Client: The target is a ketosteroid isomerase-like protein from Pseudonocardiaceae.

Target sequence: MSQPASPREVAESLSKRFRNRSWAELSELYDENAVVEHPFALPQPMRTEGRAALHERFLSAPTRPFEMSWSAEVIYQTDDPEVVIMQYDSTLTAKEGGKTVTGANLLVIRVRDGRIVHSVDFHNHAAFATLME

Starting nanobody sequence: QVQLAESGGGLVQAGGSLRLSCAASGRTFSINTMGWFRQAPGKERDFVAGINLPDDLTYYADSVKGRFTITRDNYKNTLYLQMDSLKPEDTAVYYCKGLLFSKRAFSDVDVWGQGTLVTVSS

Folding the sequences together gives this model.
């Protein structure tokens, strides 16, 4: 009936669901066989394969020792019609003590048939880790 | 470190039942989510069932809903998978998985067991 969501529309839905803490609804945006990479993950790059594994990670979000807020979002179109880049800042607030850290994030998102098939998620893990010091 | 050890696999006739166990040891307080995955020969590893430990919220792959039940025993740090109405297509190596948040890495980290073979004969 409706046309598949564009890459920009999918990225907007992703950010909206994260901001609304709709953890159980995030994996619906991903293809069954989607791959998400985290090149800056410590101690080494990390890769998550499949919608089910992503769902598990999203559902674990409330157990984290911090809250996250999202700001300064910009979505860039690219020459590839399947690919958008989303830039935003996240401010993490420790649940104990209230310390905060703000860091930049950049996601390179490939969308086909209204679903994310591949995402490369650049997070400032090293900066965010200072939250727990 | 966290270590996971599966047991309870074996040979069972179609329509039968098995209960898998996954014993967690080590720094188990850091585990946030546990679950079961399976891998048939020549296939990719597929999600089966998971449980979010703080609130015991469970979730299942469509192919096993109504037939499989995931539970845990907080006192023994053990995860269970009750598998009923087994079918030949359930034949696979079943892996227990834990997901923990590493403060040092500021990242989620996976821990996997060695796997236990389940064979369902027709």
């Amino acid at each position: 009936m409706s046309q598949p969501a564009s890459p920009r529309e999918v990225a907007e839905s992703l950010s909206k669901r994260f901001r609304n803490r709709s953890w159980a609804e995030l994996s619906e945006l991903y293809d069954e066989n989607a791959v998400v990479e985290h090149p800056f993950a410590l101690p080494q790059p990390m890769r998550t394969e499949g919608r089910a594994a992503l769902h598990e990670r999203f559902l674990s979000a409330p157990t984290r020792p911090f809250e996250m807020s999202w700001s300064a979002e910009v979505i860039y179109q690219t020459d590839d019609p399947e690919v958008v880049i989303m830039q935003y800042d996240s401010t993490l607030t420790a649940k104990e003590g209230g310390k905060t850290v703000t860091g930049a994030n950049l996601l390179v998102i490939r969308v086909r048939d209204g679903r994310i098939v591949h995402s490369v998620d650049f997070h400032n893990h090293a900066a965010f880790a200072t939250l727990m010091e | 470190q966290v270590q996971l050890a599966e047991s309870g696999g074996g040979l069972v006739q179609a329509g039968g039942s098995l209960r898998l166990s996954c014993a967690a040891s080590g720094r188990t307080f850091s585990i946030n989510t546990m679950g079961w995955f399976r891998q048939a020969p020549g296939k990719e590893r597929d999600f089966v069932a998971g449980i979010n430990l703080p609130d015991d919220l469970t979730y299942y792959a469509d192919s096993v809903k109504g037939r499989f039940t995931i539970t845990r025993d907080n006192y023994k740090n053990t995860l269970y998978l009750q598998m009923d109405s087994l079918k030949p297509e359930d034949t696979a190596v079943y892996y227990c998985k834990g997901l923990l948040f590493s403060k040092r890495a500021f990242s989620d980290v996976d821990v996997w067991g060695q796997g236990t073979l389940v064979t369902v004969s027709s």

Consultant: Every structure and every gain or loss in binding here is a computational prediction, unconfirmed by measurement.

Client: Numbering sequentially along each chain, what happens with the binder substitutions T33S in CDR1, N52Q in CDR2 and K103R in CDR3?

Consultant: This mutant scores above the starting design and becomes the parent sequence. S33 keeps threonine's contact with target E56 and adds a hydrogen bond to it. Where N52 only brushes the target, the longer Q52 rests against target L59 and hydrogen bonds to its backbone. R103 retains target M132 and also reaches P65. The gains apparently outweigh some lost packing against target T63 and E56, though no single substitution can take the credit.

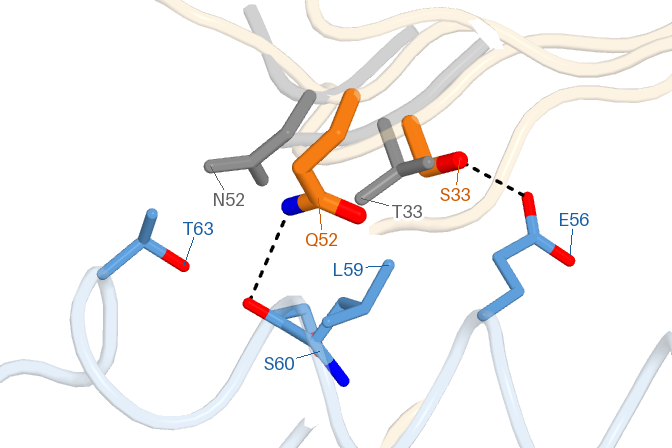
N52Q and T33S beside target E56, L59, S60 and T63, with old side chains gray, new ones orange and target residues blue. The close-ups each come from a single predicted structure, whose polar contacts are dashed; the text counts only contacts that most of the models share.

Client: What about S33H on its own?

Consultant: It is computed to be unfavorable, so S33 stays. Histidine spreads across target E56, L59 and S60 but gives up serine's hydrogen bond to E56. Elsewhere, binder N32 loses its hydrogen bond to target T63, while binder D108 gains one to target S60. A small hydroxyl seems to suit this spot better than a ring that touches more surface.

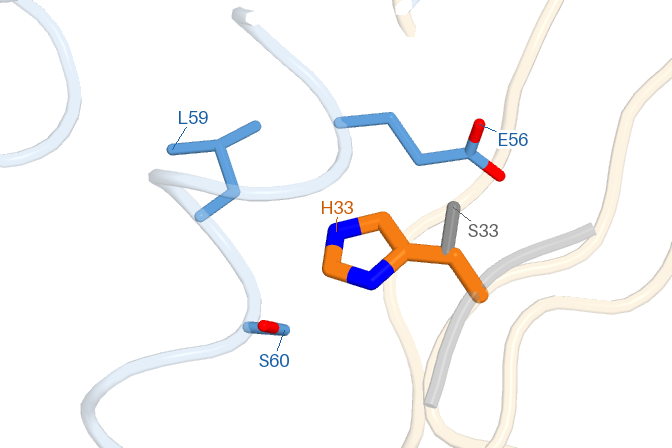
S33H with target E56, L59 and S60.

Client: How do Y59L in CDR2 and F106L in CDR3 fare?

Consultant: They score far below the parent sequence and are dropped. In the parent, binder Y59 lies against target H55, and binder F106 sits among target F66, L92, F128, A129, L131 and M132. The mutant cannot be placed reliably, so its contacts are unknown. Leucine may fill that hydrophobic pocket less completely, but both aromatic rings are removed together.

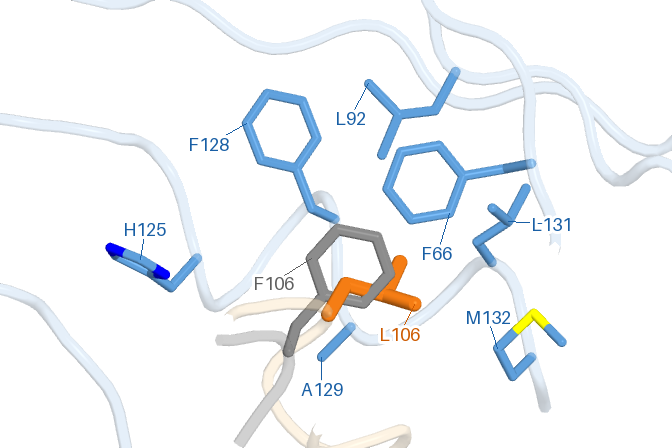
F106L among target F66, L92, H125, F128, A129, L131 and M132.

Client: And N32S, in CDR1?

Consultant: This substitution is computed to be favorable and joins the parent sequence. N32 touches target S60 and hydrogen bonds to T63; serine hydrogen bonds to S60 instead and fits against both. Binder D108 also settles against target R57, although binder Y59 loses target H55. The shorter side chain probably fits this stretch of helix more comfortably than asparagine.

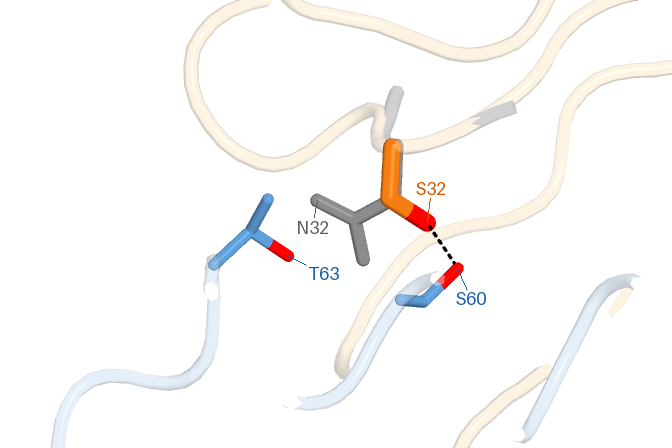
N32S next to target S60 and T63.

Client: What comes of S32A with R104A and A105G in CDR3?

Consultant: The mutant scores far below the parent sequence, which stands. A32 cannot make serine's hydrogen bond to target S60 and only skims the helix. G105 gives up alanine's packing against target L42 and may loosen the loop. Binder position 104 has little contact either way. Trimming these side chains seems to remove useful contacts without replacing them.

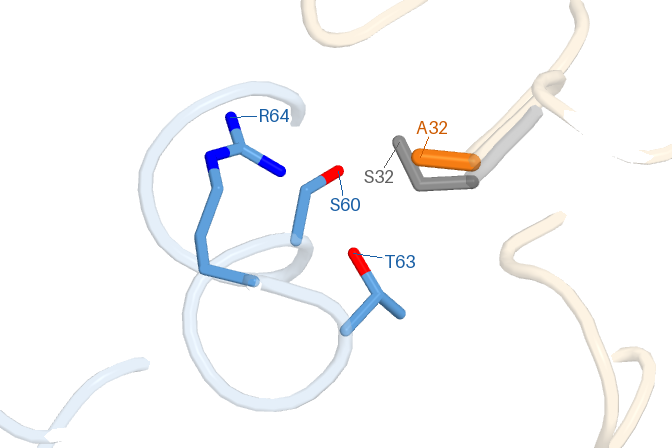
S32A near target S60, T63 and R64.

Client: Suppose S32A comes with S33D and, in CDR3, D110N?

Consultant: That is computed to be strongly unfavorable and is discarded. No dependable complex emerges, so I can only reason from the parent. Its two serines hydrogen bond to target S60 and E56, and its D110 forms a salt bridge with target R57. The substitutions remove both hydroxyls and that charge, and D33 would probably be repelled by target E56.

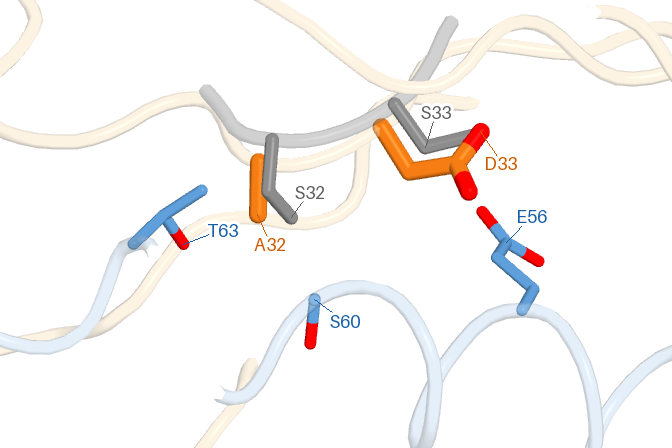
S32A and S33D with target E56, S60 and T63.

Client: How about P54S in CDR2, with R103M and D108E in CDR3?

Consultant: Together they score below the parent sequence and are not kept. M103 trades target P65 for F66, F128 and L131 while retaining M132, and E108 preserves the salt bridge to target R64. S54, like proline, hardly reaches target T63. Binder R104 gains contacts with target L42 and H125, but binder Q52 loses its hold on target L59 and S60, and binder S33 its packing against target E56. The CDR3 gains may come at the other loops' expense.

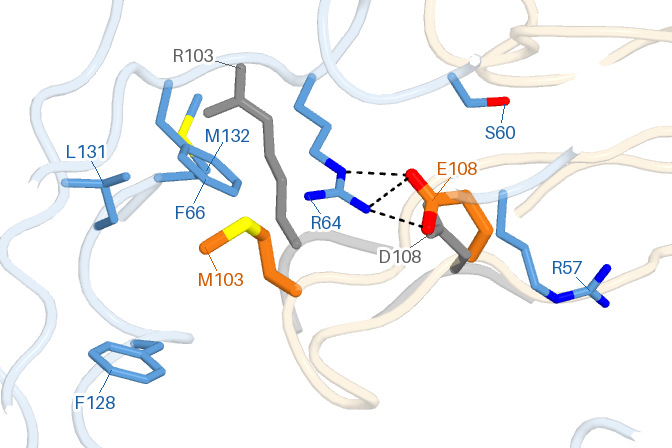
R103M and D108E, with the old binder overlaid on the new pose, near target R57, S60, R64, F66, F128, L131 and M132.

Client: What do S107T and V109T do in CDR3?

Consultant: The pair is computed to be unfavorable, leaving the parent sequence unchanged. S107 rests against target M46, whereas T107 only grazes it, and binder position 109 is peripheral with either residue. Binder D108, between them, loses its packing against target R57. Threonine's branch close to the backbone may fit poorly at 107, though that substitution is not isolated.

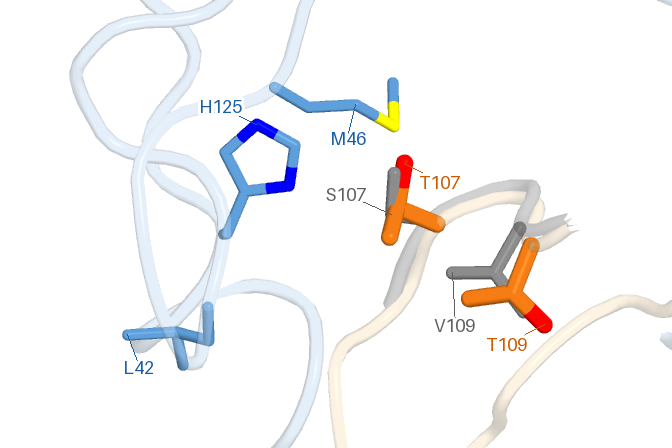
S107T and V109T with target L42, M46 and H125.

Client: And the combination of S32Q, F106W and D108Y?

Consultant: It scores far below the parent sequence and is set aside. Its placement on the target is too uncertain to give contacts. All three side chains grow: tryptophan may overfill the pocket that holds F106, tyrosine cannot reproduce D108's salt bridge to target R64, and glutamine may disturb the hydrogen bond to target S60. Any of these could contribute.

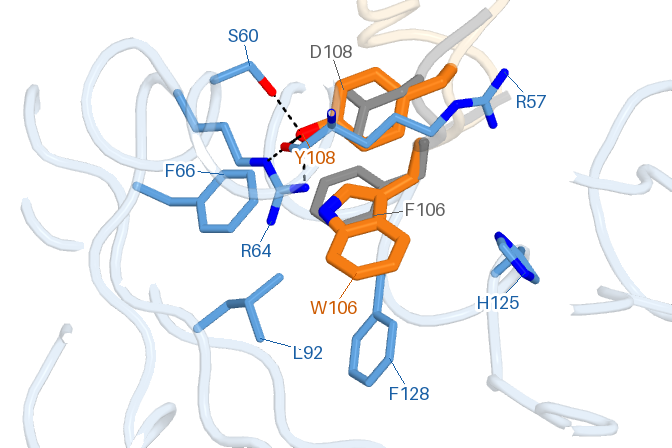
F106W and D108Y beside target R57, S60, R64, F66, L92, H125 and F128.

Client: What is the result for S33T with L99I in CDR3?

Consultant: The computed effect is strongly unfavorable, so neither is retained. In the parent, binder L99 lies against target E56 and R57, and binder S33 hydrogen bonds to that same glutamate. The mutant has no trustworthy bound structure. Both new residues branch near the backbone and might crowd the helix together; the starting design does accommodate T33 alongside L99.

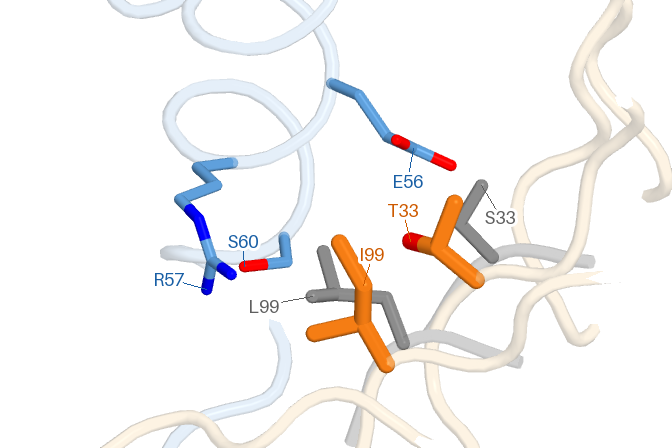
L99I and S33T near target E56, R57 and S60.

Client: How does D108N do alone?

Consultant: It scores below the parent sequence, so aspartate remains. N108 makes hydrogen bonds with target R57, S60 and R64, but the salt bridge to R64 is gone. Binder S32 and Q52 also lose their hydrogen bonds to target S60. This suggests that, beside these arginines, neutral hydrogen bonds are a poor exchange for a negative charge.

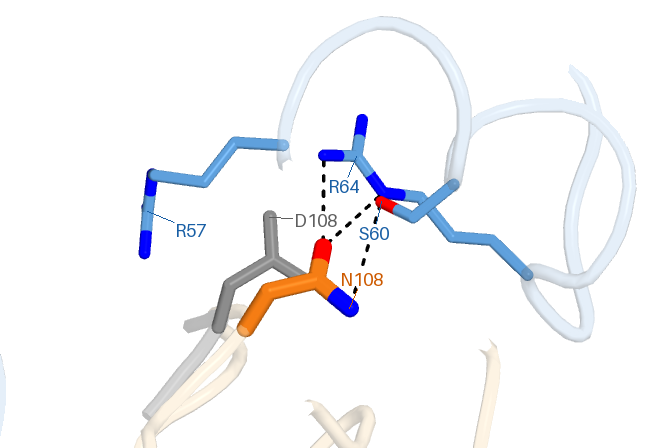
D108N with target R57, S60 and R64.

Client: What about S32L and P54A?

Consultant: This mutant scores above the parent sequence and replaces it. L32 forfeits the hydrogen bond to target S60 but lies along S60, T63 and R64. A54 meets target T63, which proline scarcely reaches. Binder Q52, Y59 and K97 gain packing against target S60, L59 and E56, respectively. A closer fit along the helix plausibly repays the lost bond, with each substitution's share unknown.

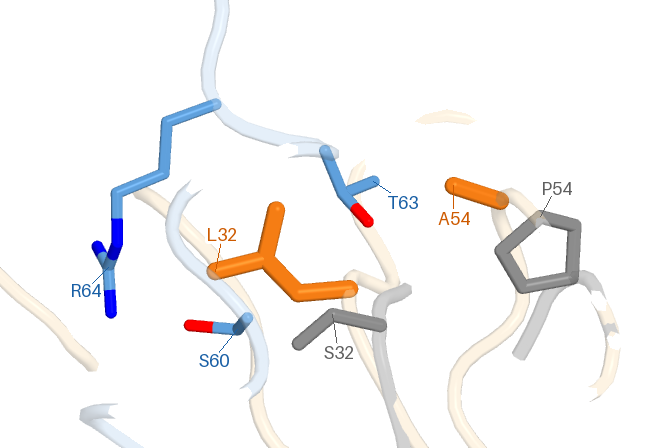
S32L and P54A beside target S60, T63 and R64.

Client: Where do Y59F, L99Y and R103F land?

Consultant: They score far below the parent sequence and go no further. In the parent, Y59 touches target H55 and L59, binder L99 meets target E56 and R57, and binder R103 reaches target P65 and M132. Tyrosine may be too bulky at 99, but without a credible model of the complex, contacts cannot settle the cause.

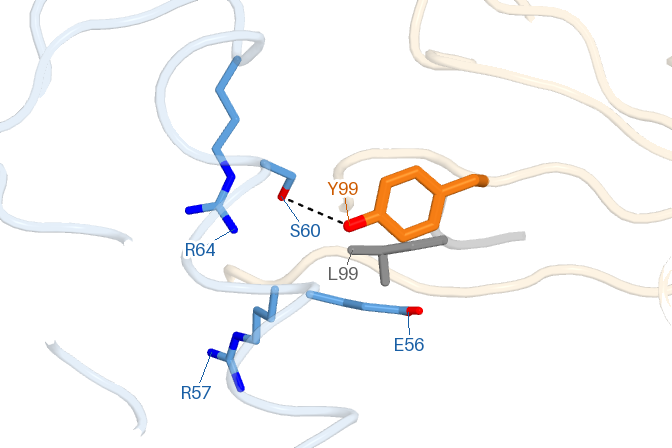
L99Y near target E56, R57, S60 and R64.

Client: And K97H, S102D and S107R, all in CDR3?

Consultant: The set is computed to be favorable and gives the new parent sequence. R107 keeps serine's hydrogen bond to the backbone of target L42, adds one to the backbone of target Q44 and leans on M46. Arginine's reach and hydrogen bond donors seem well suited to that loop. D102 makes no lasting contact. The gain comes despite lost salt bridges from binder K97 to target E56 and from binder D108 to target R57. R107 offers the most visible explanation, but it is never tested alone.

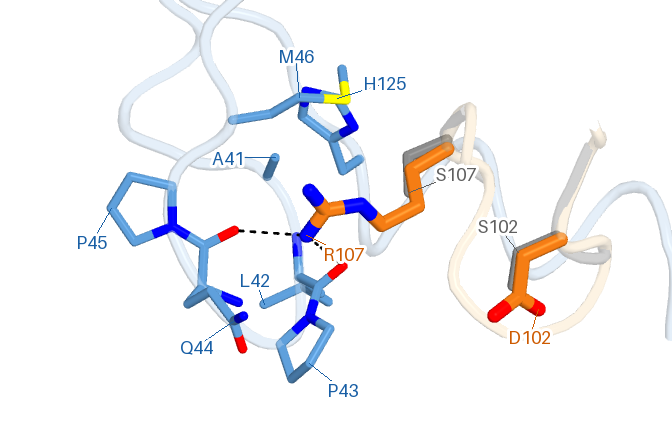
S107R and S102D with target A41, L42, P43, Q44, P45, M46 and H125.

Client: What follows from L32T, Y59L and L99S?

Consultant: They score far below the parent sequence, so it stays as it is. The mutant's binding position is unresolved. Each substitution shrinks a side chain lying along the target between H55 and R64, so lost packing is a reasonable guess. Y59L appears in an earlier steep drop too, but also with company.

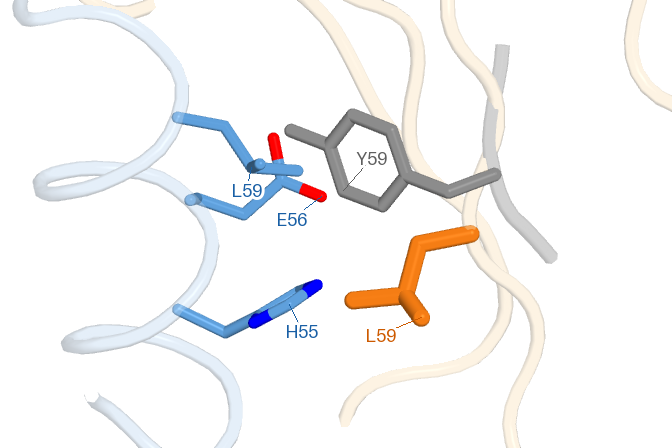
Y59L next to target H55, E56 and L59.

Client: How about I31L and L32S in CDR1, with F106I?

Consultant: This mutant is computed to be strongly unfavorable and is not adopted. Of phenylalanine's pocket contacts, I106 keeps only target F66 and F128, and the backbone hydrogen bond to target H125 disappears. S32 regains its bond to target S60 but loses leucine's packing, while binder position 31 goes from marginal contact to none that persists. Since S32 serves well in an earlier parent, the underfilled pocket is the likelier cause.

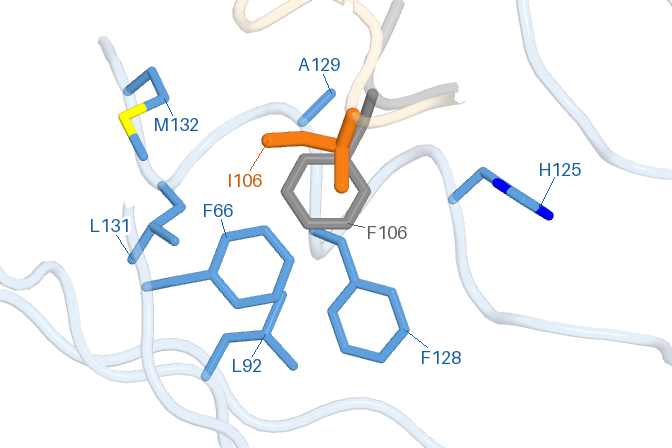
F106I among target F66, L92, H125, F128, A129, L131 and M132.

Client: What happens with L32I, L99V and R104K?

Consultant: They score far below the parent sequence, which is retained. I32 and V99 touch the same target residues as the leucines, and K104 stays peripheral. Binder Q52 loses its hydrogen bond to target S60, while binder H97 gains one to target E56. These modest contact changes do not explain so large a drop.

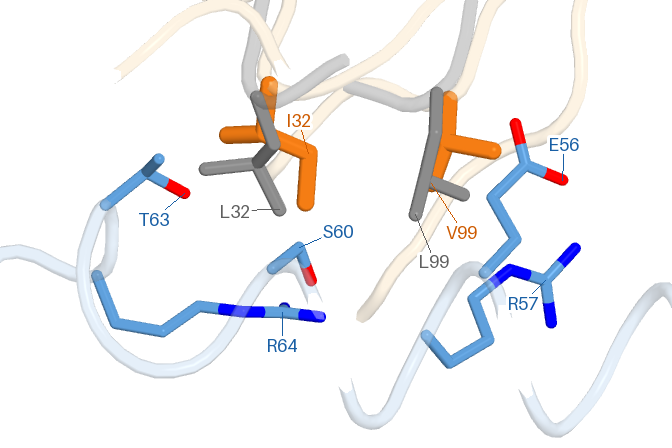
L32I and L99V with target E56, R57, S60, T63 and R64.

Client: Which design is best overall?

Consultant: It is the parent sequence carrying N32L, T33S, N52Q, P54A, K97H, S102D, K103R and S107R relative to the start. It scores far above the starting design, and its interface is predicted with confidence.

Final sequence: QVQLAESGGGLVQAGGSLRLSCAASGRTFSILSMGWFRQAPGKERDFVAGIQLADDLTYYADSVKGRFTITRDNYKNTLYLQMDSLKPEDTAVYYCHGLLFDRRAFRDVDVWGQGTLVTVSS

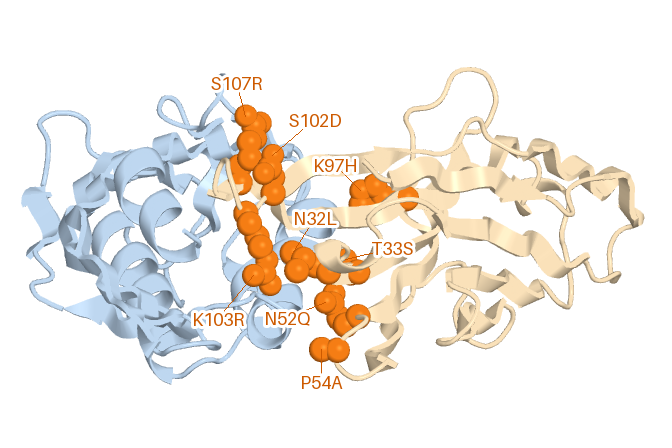
The whole final complex, with the target pale blue, the binder pale orange and side chains that differ from the start as orange spheres.

Client: So what does this target want from a binder?

Consultant: The predictions favor phenylalanine at binder position 106, filling the hydrophobic pocket around target F66 and F128, with binder F101 and R103 covering nearby target P65. They also favor a long hydrogen bond donor, R107, facing the backbone of target L42 and Q44, and aspartates at binder 108 and 110 opposite target R64 and R57.

Along the target helix from H55 to T63, the preferred binder has a small hydroxyl at 33 for target E56, glutamine at 52 for target L59 and S60, and close packing from its own L32, A54, Y59 and L99.

Single substitutions argue against histidine at 33 and against neutralizing D108 with asparagine. Every mutant that replaces binder Y59, L99 or F106 is computed to be strongly unfavorable, even with a similar side chain. Those substitutions always come with others, so individual blame is uncertain, but the predictions favor leaving all three in place.